A binder to this site had to cover a surface of mixed chemistry, where aromatic and aliphatic side chains lay close to a glutamate and several lysines. Burying the greasy groups without stranding the charged ones was the problem. The target was a nucleoside 2-deoxyribosyltransferase from Candidatus Paceibacterota, possibly a single domain of it, and the binder was a nanobody.

Target sequence: MKAFFTGSPRALKDYTAEHQQIYEAISRCGFTHLSDLVIKADPVAFYEKTNDEVFCHYKDTIECLKKADVLIAEISFHSLSMGYLVEKALGMNKPVIVLHQKNLTPFFFTGIENERLQIVAYDQSNVFEVVKNSLEYALTKQDVRFDFFVSSKISQFLDLVARVKKVPRSVYLRTLIERDMQTPEMKELIEANN

Starting nanobody: QVQLQESGGGSVQPGGSLTLSCAASGYSISDALMGWFRQAPGKENEGVAAIFSSGGTTTYADSVKGRFTISRDNAKDTVYLRMNSLKPEDTAIYYCASFSYDEDEEEFKLYWGQGTQVTVSS

The predicted pose of the binder on its target:
């Protein structure tokens, strides 16, 4: 499982230790980091890397988001940049965990109704358990709902198969698609576009 | 040159209403996350409301939910904050802000307005 952990550049100066704790907690939960910029950069040097630094990281940011199984964002200050990234991730059907310090609620996100979005408070005493529990919950939200129309003939066939095989229609359909995903042709297609 | 210009601030009695406007010039807000922030004397800057570019999803701080409404008119490159049932605690400088990605220049764009004063007092 791949994690993209990020945070507001303004927070790096004040929360370097917190970012390191979160980064380590994600690793201890068995996730591979897509980026270590949030903990690797000197907080002072990172702040002094101005618009050029921000511009240079856009493609890396979007690519990390595309590759990620989960976005974790430390957002203890109101940040339009982090709000934009959260919206992007949710639009890609990615689980998103917004972590904030206990007394610093990120008001922008509290009105978003999306079951893939978690907004969770942390402090130094509970950061590992918060990260662990949030990641475990995020894994349960990787499934997506998909709706389409079928002919009455297909519907009748699905009813027959469900009755005879004693499985839900959705399980039968999911199994057919999962088999096709495992064919050599489809595996090669998936690998070439990864 | 990009600018955000707020207007519509002023003084009002408790329970009154105001509508703030934020007009963008020099760029299109169509793909931007737009937000209103406020700063009361001696307090930290706080988020008030935001409106997302896709789907028009809106979010509000708990202190203003149900009283304030954010909206946008992309054709006029303008975002609004309608404030009803105003309280003395709403007294602050209100700032408009804009954040987006410019694909052609491959850069993030963050802009702030200069602010407009709202005063609620009896």

Residues are numbered sequentially along each chain, without an antibody numbering scheme. Every structure and outcome here was computed, with a score for the predicted interface standing in for any experiment.

## Phe99→Leu/Tyr101→Lys

The first candidate replaced two aromatics in the binder's CDR3. Phe99 had rested against the target's Leu80, Ser81 and Tyr84, and Tyr101 against its Tyr58 and Tyr84. By the score, the candidate was far inferior to the start. No reliable binding pose emerged. Removing both rings probably stripped too much cover from the target's tyrosines, though the two losses could not be separated.

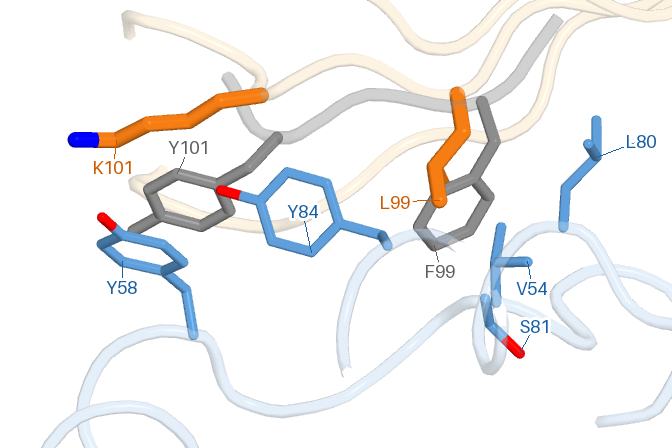
Phe99→Leu/Tyr101→Lys near the target's Tyr58, Leu80 and Tyr84, with old side chains gray, new ones orange and target residues blue. Dashes in these pictures mark polar contacts in a single prediction; only those that persist from model to model count as bonds in the text.

## Phe52→Tyr/Phe99→Trp

Next, two binder rings grew. Phe52, in CDR2, had touched the target's Glu87 and Ile112, while Phe99 lay on its Leu80, Ser81 and Tyr84. This candidate also scored far below the start, and the model could not place it with confidence. The bulky indole may have been too much for the space beside the target's Leu80.

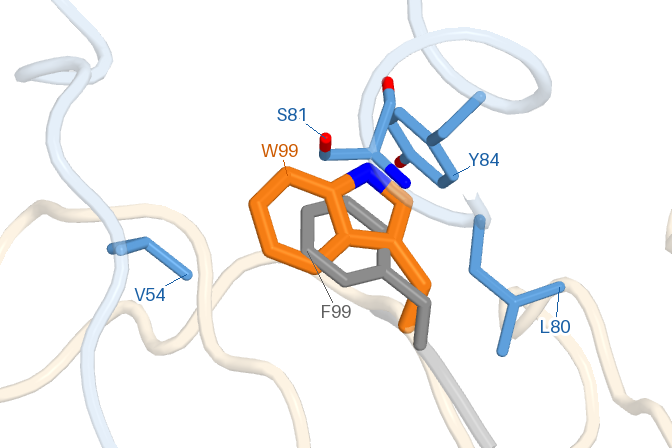
Phe99→Trp with the target's Leu80, Ser81 and Tyr84.

## Phe52→Tyr/Leu110→Glu

The same replacement of Phe52, beside the target's Glu87 and Ile112, was now paired with one at CDR3's Leu110, which only grazed the target's Leu80. The pair was superior by the score and became the best design so far. Tyr52 kept the old contacts and added the target's Gly83, while Glu110 met its Phe55. The binder's Thr57 also reached the target's Ile112, and Tyr101 reached its Ile62. Either replacement could have supplied the gain, but tyrosine was evidently acceptable at 52, which pointed to Trp99 as the earlier difficulty.

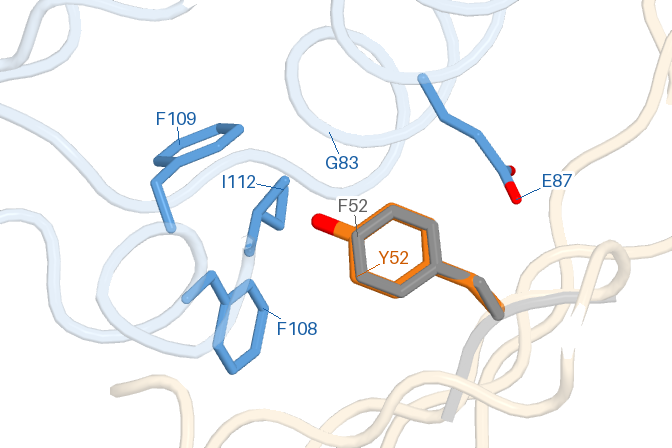
Phe52→Tyr among the target's Gly83, Glu87, Phe108 and Ile112.

## Tyr52→Arg/Tyr111→Leu

The binder's Tyr52 spanned the target's Gly83, Glu87 and Ile112, whereas its Tyr111 just brushed the target's Asn51. Replacing both gave an inferior score. Arg52 lost Gly83 and formed no salt bridge with Glu87, Leu111 made no lasting contact, and the backbone hydrogen bond from the binder's Ser54 to Glu87 disappeared. A flat ring seemed to suit this spot better than a flexible cation, even with an acid nearby.

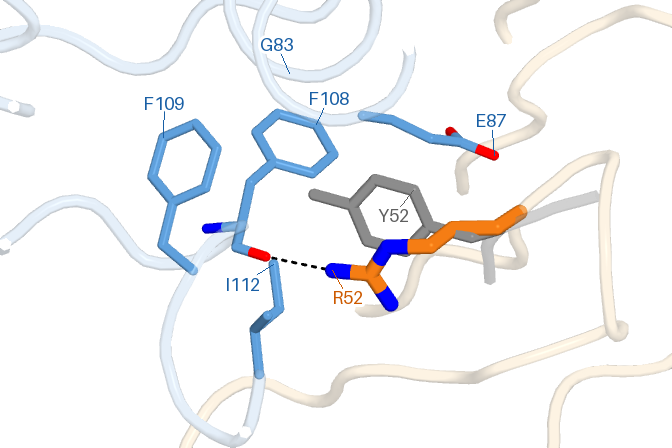
Tyr52→Arg beside the target's Gly83, Glu87 and Ile112.

## Ser100→Lys/Glu110→Thr

In CDR3, Ser100 had only a glancing contact with the target's Tyr84, and Glu110 leaned on its Phe55. The score ranked this candidate inferior to the best design so far. Lys100 gained nothing, and Thr110 merely skimmed the target's Asp52. The binder's Tyr101 picked up the target's Tyr58 but lost Ile62, along with its packing and backbone hydrogen bond to Tyr84. That suggested the loop had shifted.

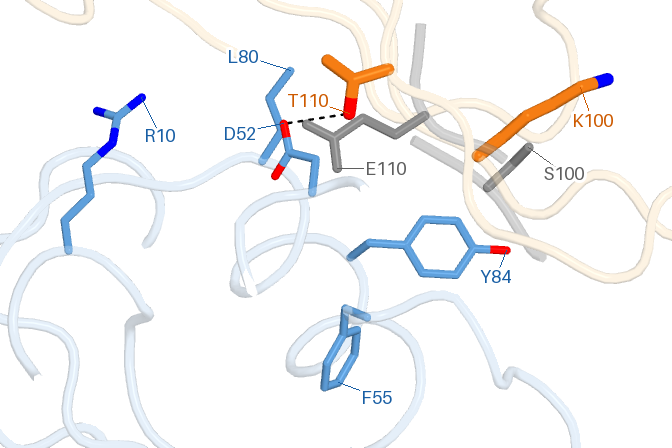
Ser100→Lys/Glu110→Thr with the target's Asp52, Phe55 and Tyr84.

## Phe99→Tyr/Glu110→Gln

Here the binder's Phe99, on the target's Leu80, Ser81 and Tyr84, gained a hydroxyl, and Glu110, on its Phe55, lost its charge. The score was essentially unchanged, so neither replacement was kept. Tyr99 held the same three contacts, Gln110 had no persistent partner, and the binder's Thr59 lost its hydrogen bond to the backbone of the target's Phe108. Position 99 apparently accepted either six-membered ring, and the charge at 110 looked dispensable.

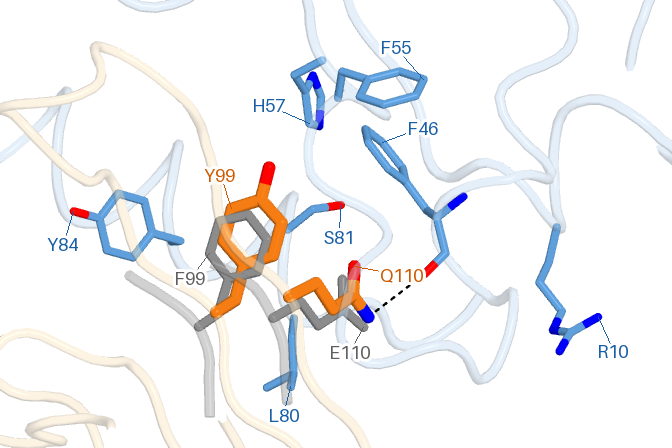
Phe99→Tyr/Glu110→Gln with the target's Phe55, Leu80, Ser81 and Tyr84.

## Tyr52→Glu/Phe99→Ile

This candidate replaced the binder's ring on the target's Gly83, Glu87 and Ile112, together with its ring on Leu80, Ser81 and Tyr84. It proved far inferior and yielded no trustworthy pose. Glu52 would have brought a negative charge close to the target's Glu87, and branched Ile99 lacked a flat face for Tyr84. Either might have been enough.

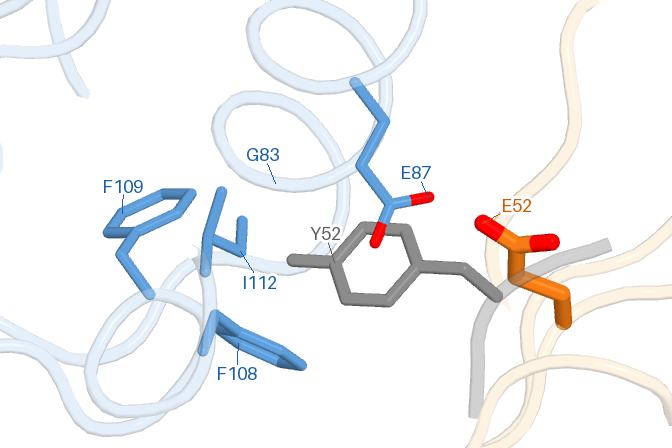
Tyr52→Glu near the target's Gly83, Glu87 and Ile112.

## Ala50→Val/Ser53→Thr

Two small CDR2 residues grew slightly. Ala50 had sat against the target's Phe108, and Ser53 had scarcely reached its Glu87. The result was superior by the score, and both replacements were carried forward. Val50 stayed on Phe108, while Thr53 packed against Glu87 and hydrogen-bonded to it through both backbone and side chain. The binder's Tyr101 gave up its backbone bond to the target's Tyr84. Threonine's branch may have steadied the hydroxyl, and valine may have filled spare room, but neither was tested alone.

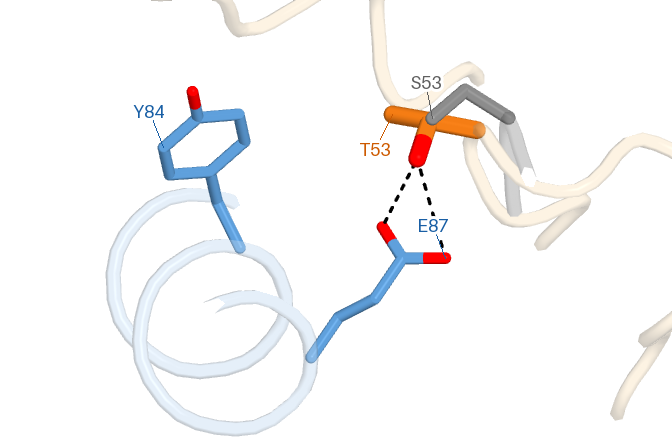
Ser53→Thr with the target's Tyr84 and Glu87.

## Phe99→Thr/Phe108→Asp

The binder's Phe99 by now covered the target's Tyr58, Leu80, Ser81 and Tyr84, and the binder's own Phe108, also in CDR3, touched Tyr58, Ile62 and Tyr84. With both replaced, the candidate was inferior by a wide margin. Thr99 retained only Leu80 and Asp108 only Tyr58. The binder's Val50 gained the target's Phe107, but Ser54 lost its backbone bond to Glu87. Small polar groups presumably left too much hydrophobic surface uncovered.

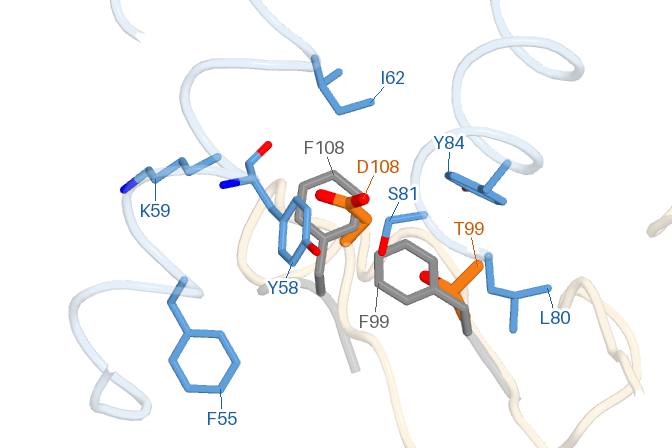
Phe99→Thr/Phe108→Asp facing the target's Tyr58, Ile62, Leu80 and Tyr84.

## Leu33→Phe/Thr57→Lys

Leu33, in CDR1, nestled against the target's Leu80, Gly83 and Tyr84, and Thr57, in CDR2, against its Ile112. Their replacement scored far below the best design so far. Phe33 touched the same residues, but Lys57 hardly reached Ile112. The binder's Tyr52 came off the target's Gly83, and Ser54 lost its backbone bond to Glu87. The larger ring may have pushed CDR2 away from the helix.

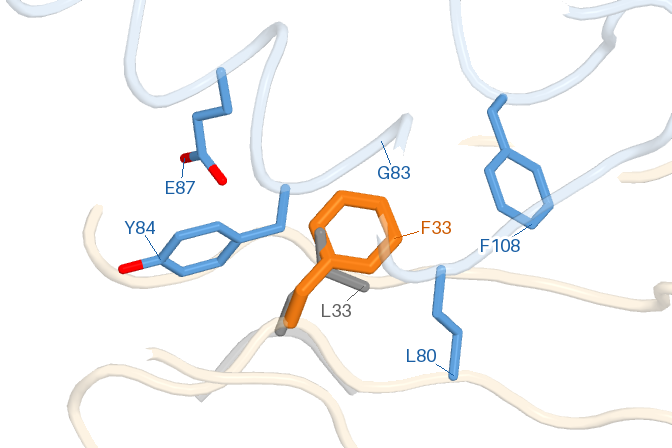
Leu33→Phe against the target's Leu80, Gly83 and Tyr84.

## Asp31→Trp/Thr59→Met

The binder's Asp31 lay at the fringe of the target's Tyr84. Its Thr59 packed against the target's Phe108 and Gly111 and hydrogen-bonded to the Phe108 backbone. This candidate was inferior by the score. Trp31 found no stable contact, and Met59 added Ile112 but lost the hydrogen bond. The binder's Ser54 gained a bond to the target's Glu87, while Thr53 stopped packing there and Thr57 left Ile112. Extra nonpolar bulk seemed a poor exchange for the hydroxyl.

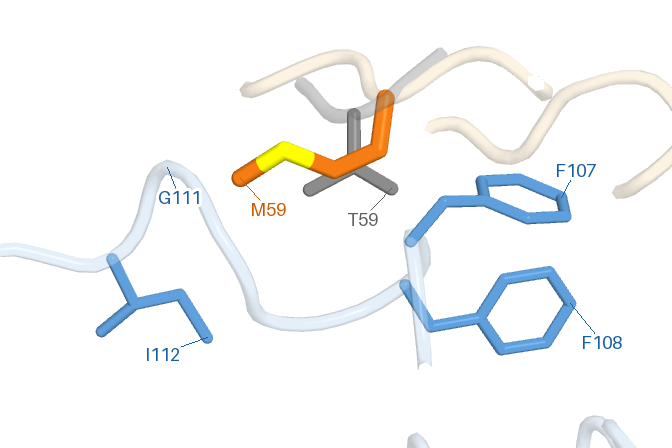
Thr59→Met beside the target's Phe108, Gly111 and Ile112.

## Gly35→Arg/Ala97→Glu

The binder's Gly35 and Ala97 each made only faint contact with the target's Leu80. Giving them long, charged side chains produced a far inferior score, with no dependable pose. These positions usually lie in a nanobody's tightly packed strands, so the new groups probably lacked both room and water beside that leucine.

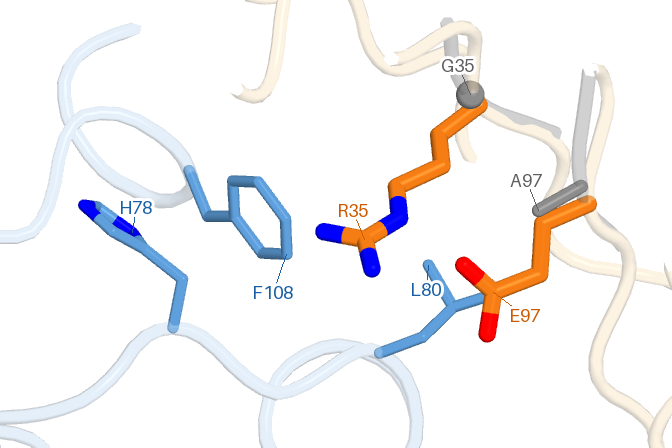
Gly35→Arg/Ala97→Glu near the target's His78, Leu80 and Phe108.

## Leu33→Phe/Thr59→Leu

The binder's Leu33, on the target's Leu80, Gly83 and Tyr84, was enlarged again, this time alongside a replacement of Thr59, which bonded to the target's Phe108 backbone. The score put the pair far below the best design so far. Phe33 kept its neighbors, and Leu59 traded the hydrogen bond for contact with the target's Ile112, which the binder's Thr57 lost. Once more Tyr52 left the target's Gly83, strengthening the inference that Phe33 crowded it.

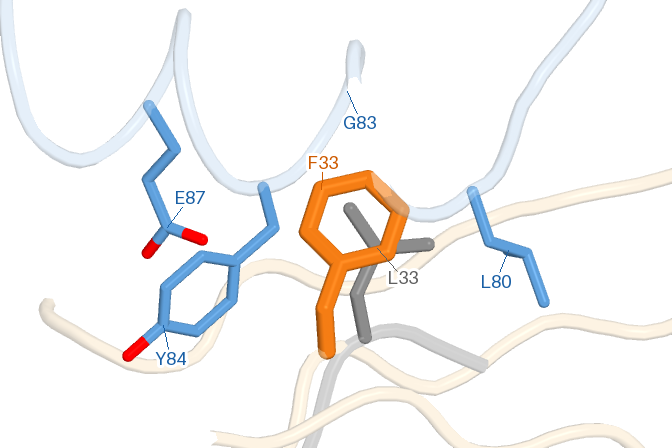
Leu33→Phe with the target's Leu80, Gly83, Tyr84 and Glu87.

## Thr59→Ile/Ser100→Ile

Isoleucine replaced both the binder's Thr59, on the target's Phe108 and Gly111, and its Ser100, at the edge of Tyr84. The candidate came out far inferior. Ile59 added the target's Phe107 but could not bond to the Phe108 backbone, and Ile100 remained peripheral. The contacts did not explain so large a drop, since that bond had vanished at little apparent cost in the Tyr99 candidate.

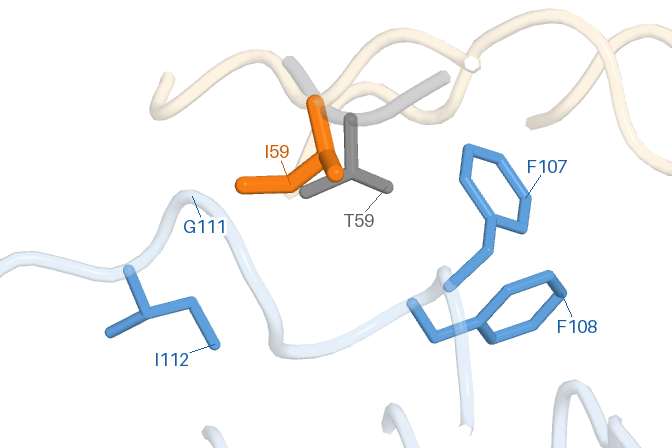
Thr59→Ile along the target's Phe107, Phe108 and Gly111.

## Tyr52→Gly/Phe108→Tyr

Besides covering the target's Gly83, Glu87 and Ile112, the binder's Tyr52 now hydrogen-bonded to the backbone of the target's Phe108. The binder's Phe108 lay on the target's Tyr58, Ile62 and Tyr84. By the score, replacing the two was far inferior, and no convincing pose was found. Glycine removed a side chain linking the target's helix and loop, the likelier cause, although Tyr108 could not be cleared.

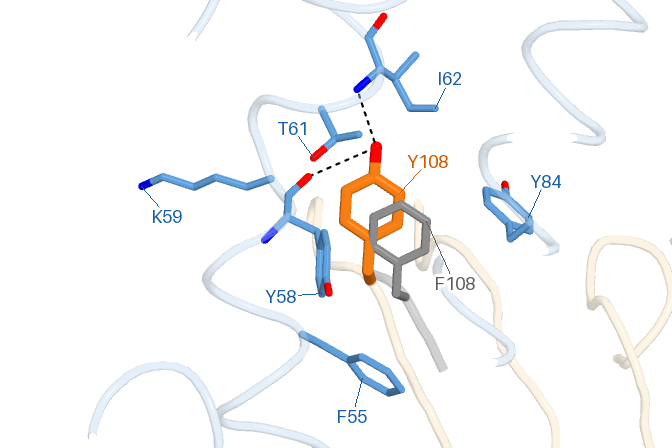
The binder's Phe108→Tyr near the target's Tyr58, Ile62 and Tyr84.

## Leu33→Val/Phe108→Ser

Two binder residues shrank: Leu33, which touched the target's Leu80, Gly83 and Tyr84, and Phe108, which touched its Tyr58, Ile62 and Tyr84. This candidate was superior and took over as the best design so far. Val33 kept only Tyr84 and Ser108 only Tyr58. However, the binder's Tyr101 gained the target's Tyr58 and Lys59 and recovered its backbone bond to Tyr84. Less bulk may have let that ring settle. The ring at 108 was thus expendable here, which cast suspicion on Thr99 in the earlier Asp108 candidate.

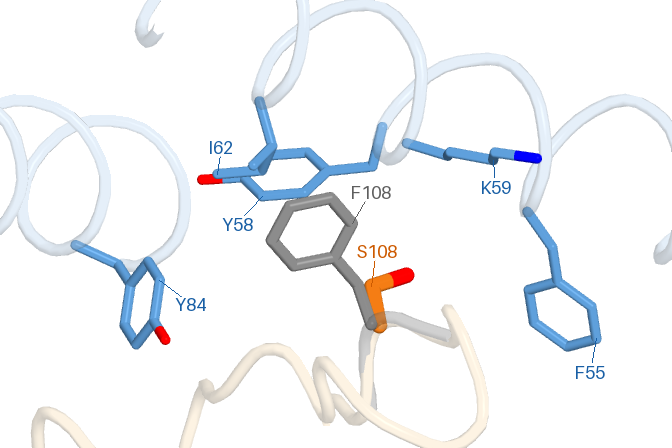
The binder's Phe108→Ser near the target's Tyr58, Lys59, Ile62 and Tyr84.

## Val50→Tyr/Ser100→Tyr

The binder's Val50 sat between the target's Leu80 and Phe108, and Ser100 still only grazed its Tyr84. Tyrosines at both gave a far inferior score. Tyr50 touched the same pair, Tyr100 stayed marginal, and the binder's framework Phe37 picked up the target's His78. Crowding at 50 or strain in CDR3 was plausible, but the contacts left the cause open.

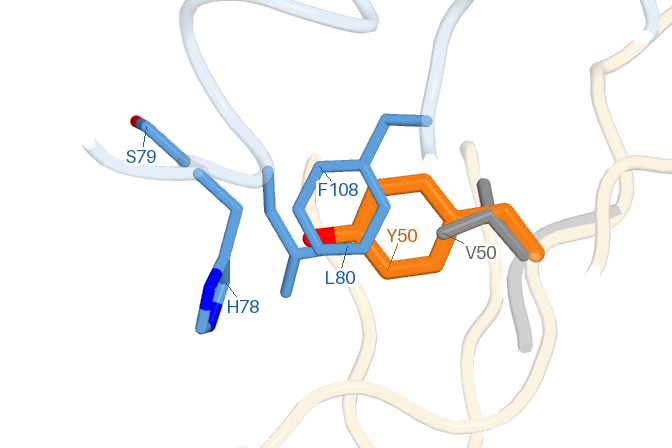
Val50→Tyr with the target's His78, Leu80 and Phe108.

## What the target wanted

The best design overall carried Leu33→Val/Ala50→Val/Phe52→Tyr/Ser53→Thr/Phe108→Ser/Leu110→Glu. It was far superior to the start by the score, and its interface was predicted with confidence.

Final nanobody: QVQLQESGGGSVQPGGSLTLSCAASGYSISDAVMGWFRQAPGKENEGVAVIYTSGGTTTYADSVKGRFTISRDNAKDTVYLRMNSLKPEDTAIYYCASFSYDEDEEESKEYWGQGTQVTVSS

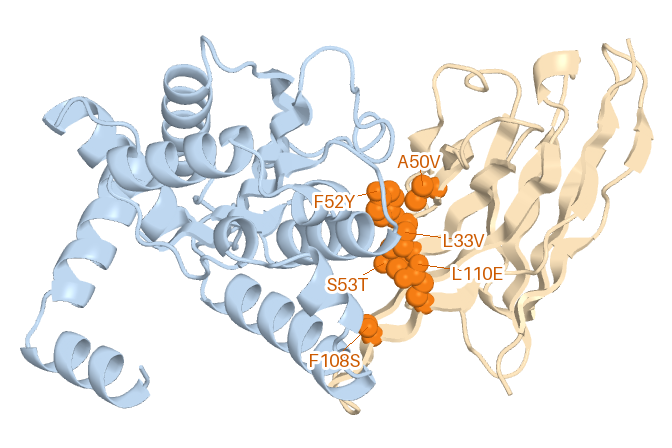
The final complex, with the target pale blue, the binder pale orange and side chains that differ from the start as orange spheres.

The predictions favored three aromatic anchors on the binder: phenylalanine or tyrosine at 99 over the target's Leu80 and Tyr84, Tyr101 across its Tyr58, Ile62 and Tyr84, and Tyr52 between its Glu87 and Ile112. They favored threonine at 53 to hydrogen-bond with the target's Glu87, and at 59 to bond with its Phe108 backbone. Compact side chains suited binder positions 33, 50 and 108, with Val50 and framework Phe37 covering the target's Leu80 and Phe108. The binder's Glu103 and Glu106 formed modelled salt bridges to the target's Lys88 and Lys59, respectively, though neither was varied.

Because replacements always came in pairs, the warnings remained inferences. On the binder, the predictions argued against tryptophan or a nonaromatic residue at 99, charge or glycine at 52, rings at 33 or 50, nonpolar replacements at 59, larger residues at 100, and long charged side chains at 35 and 97.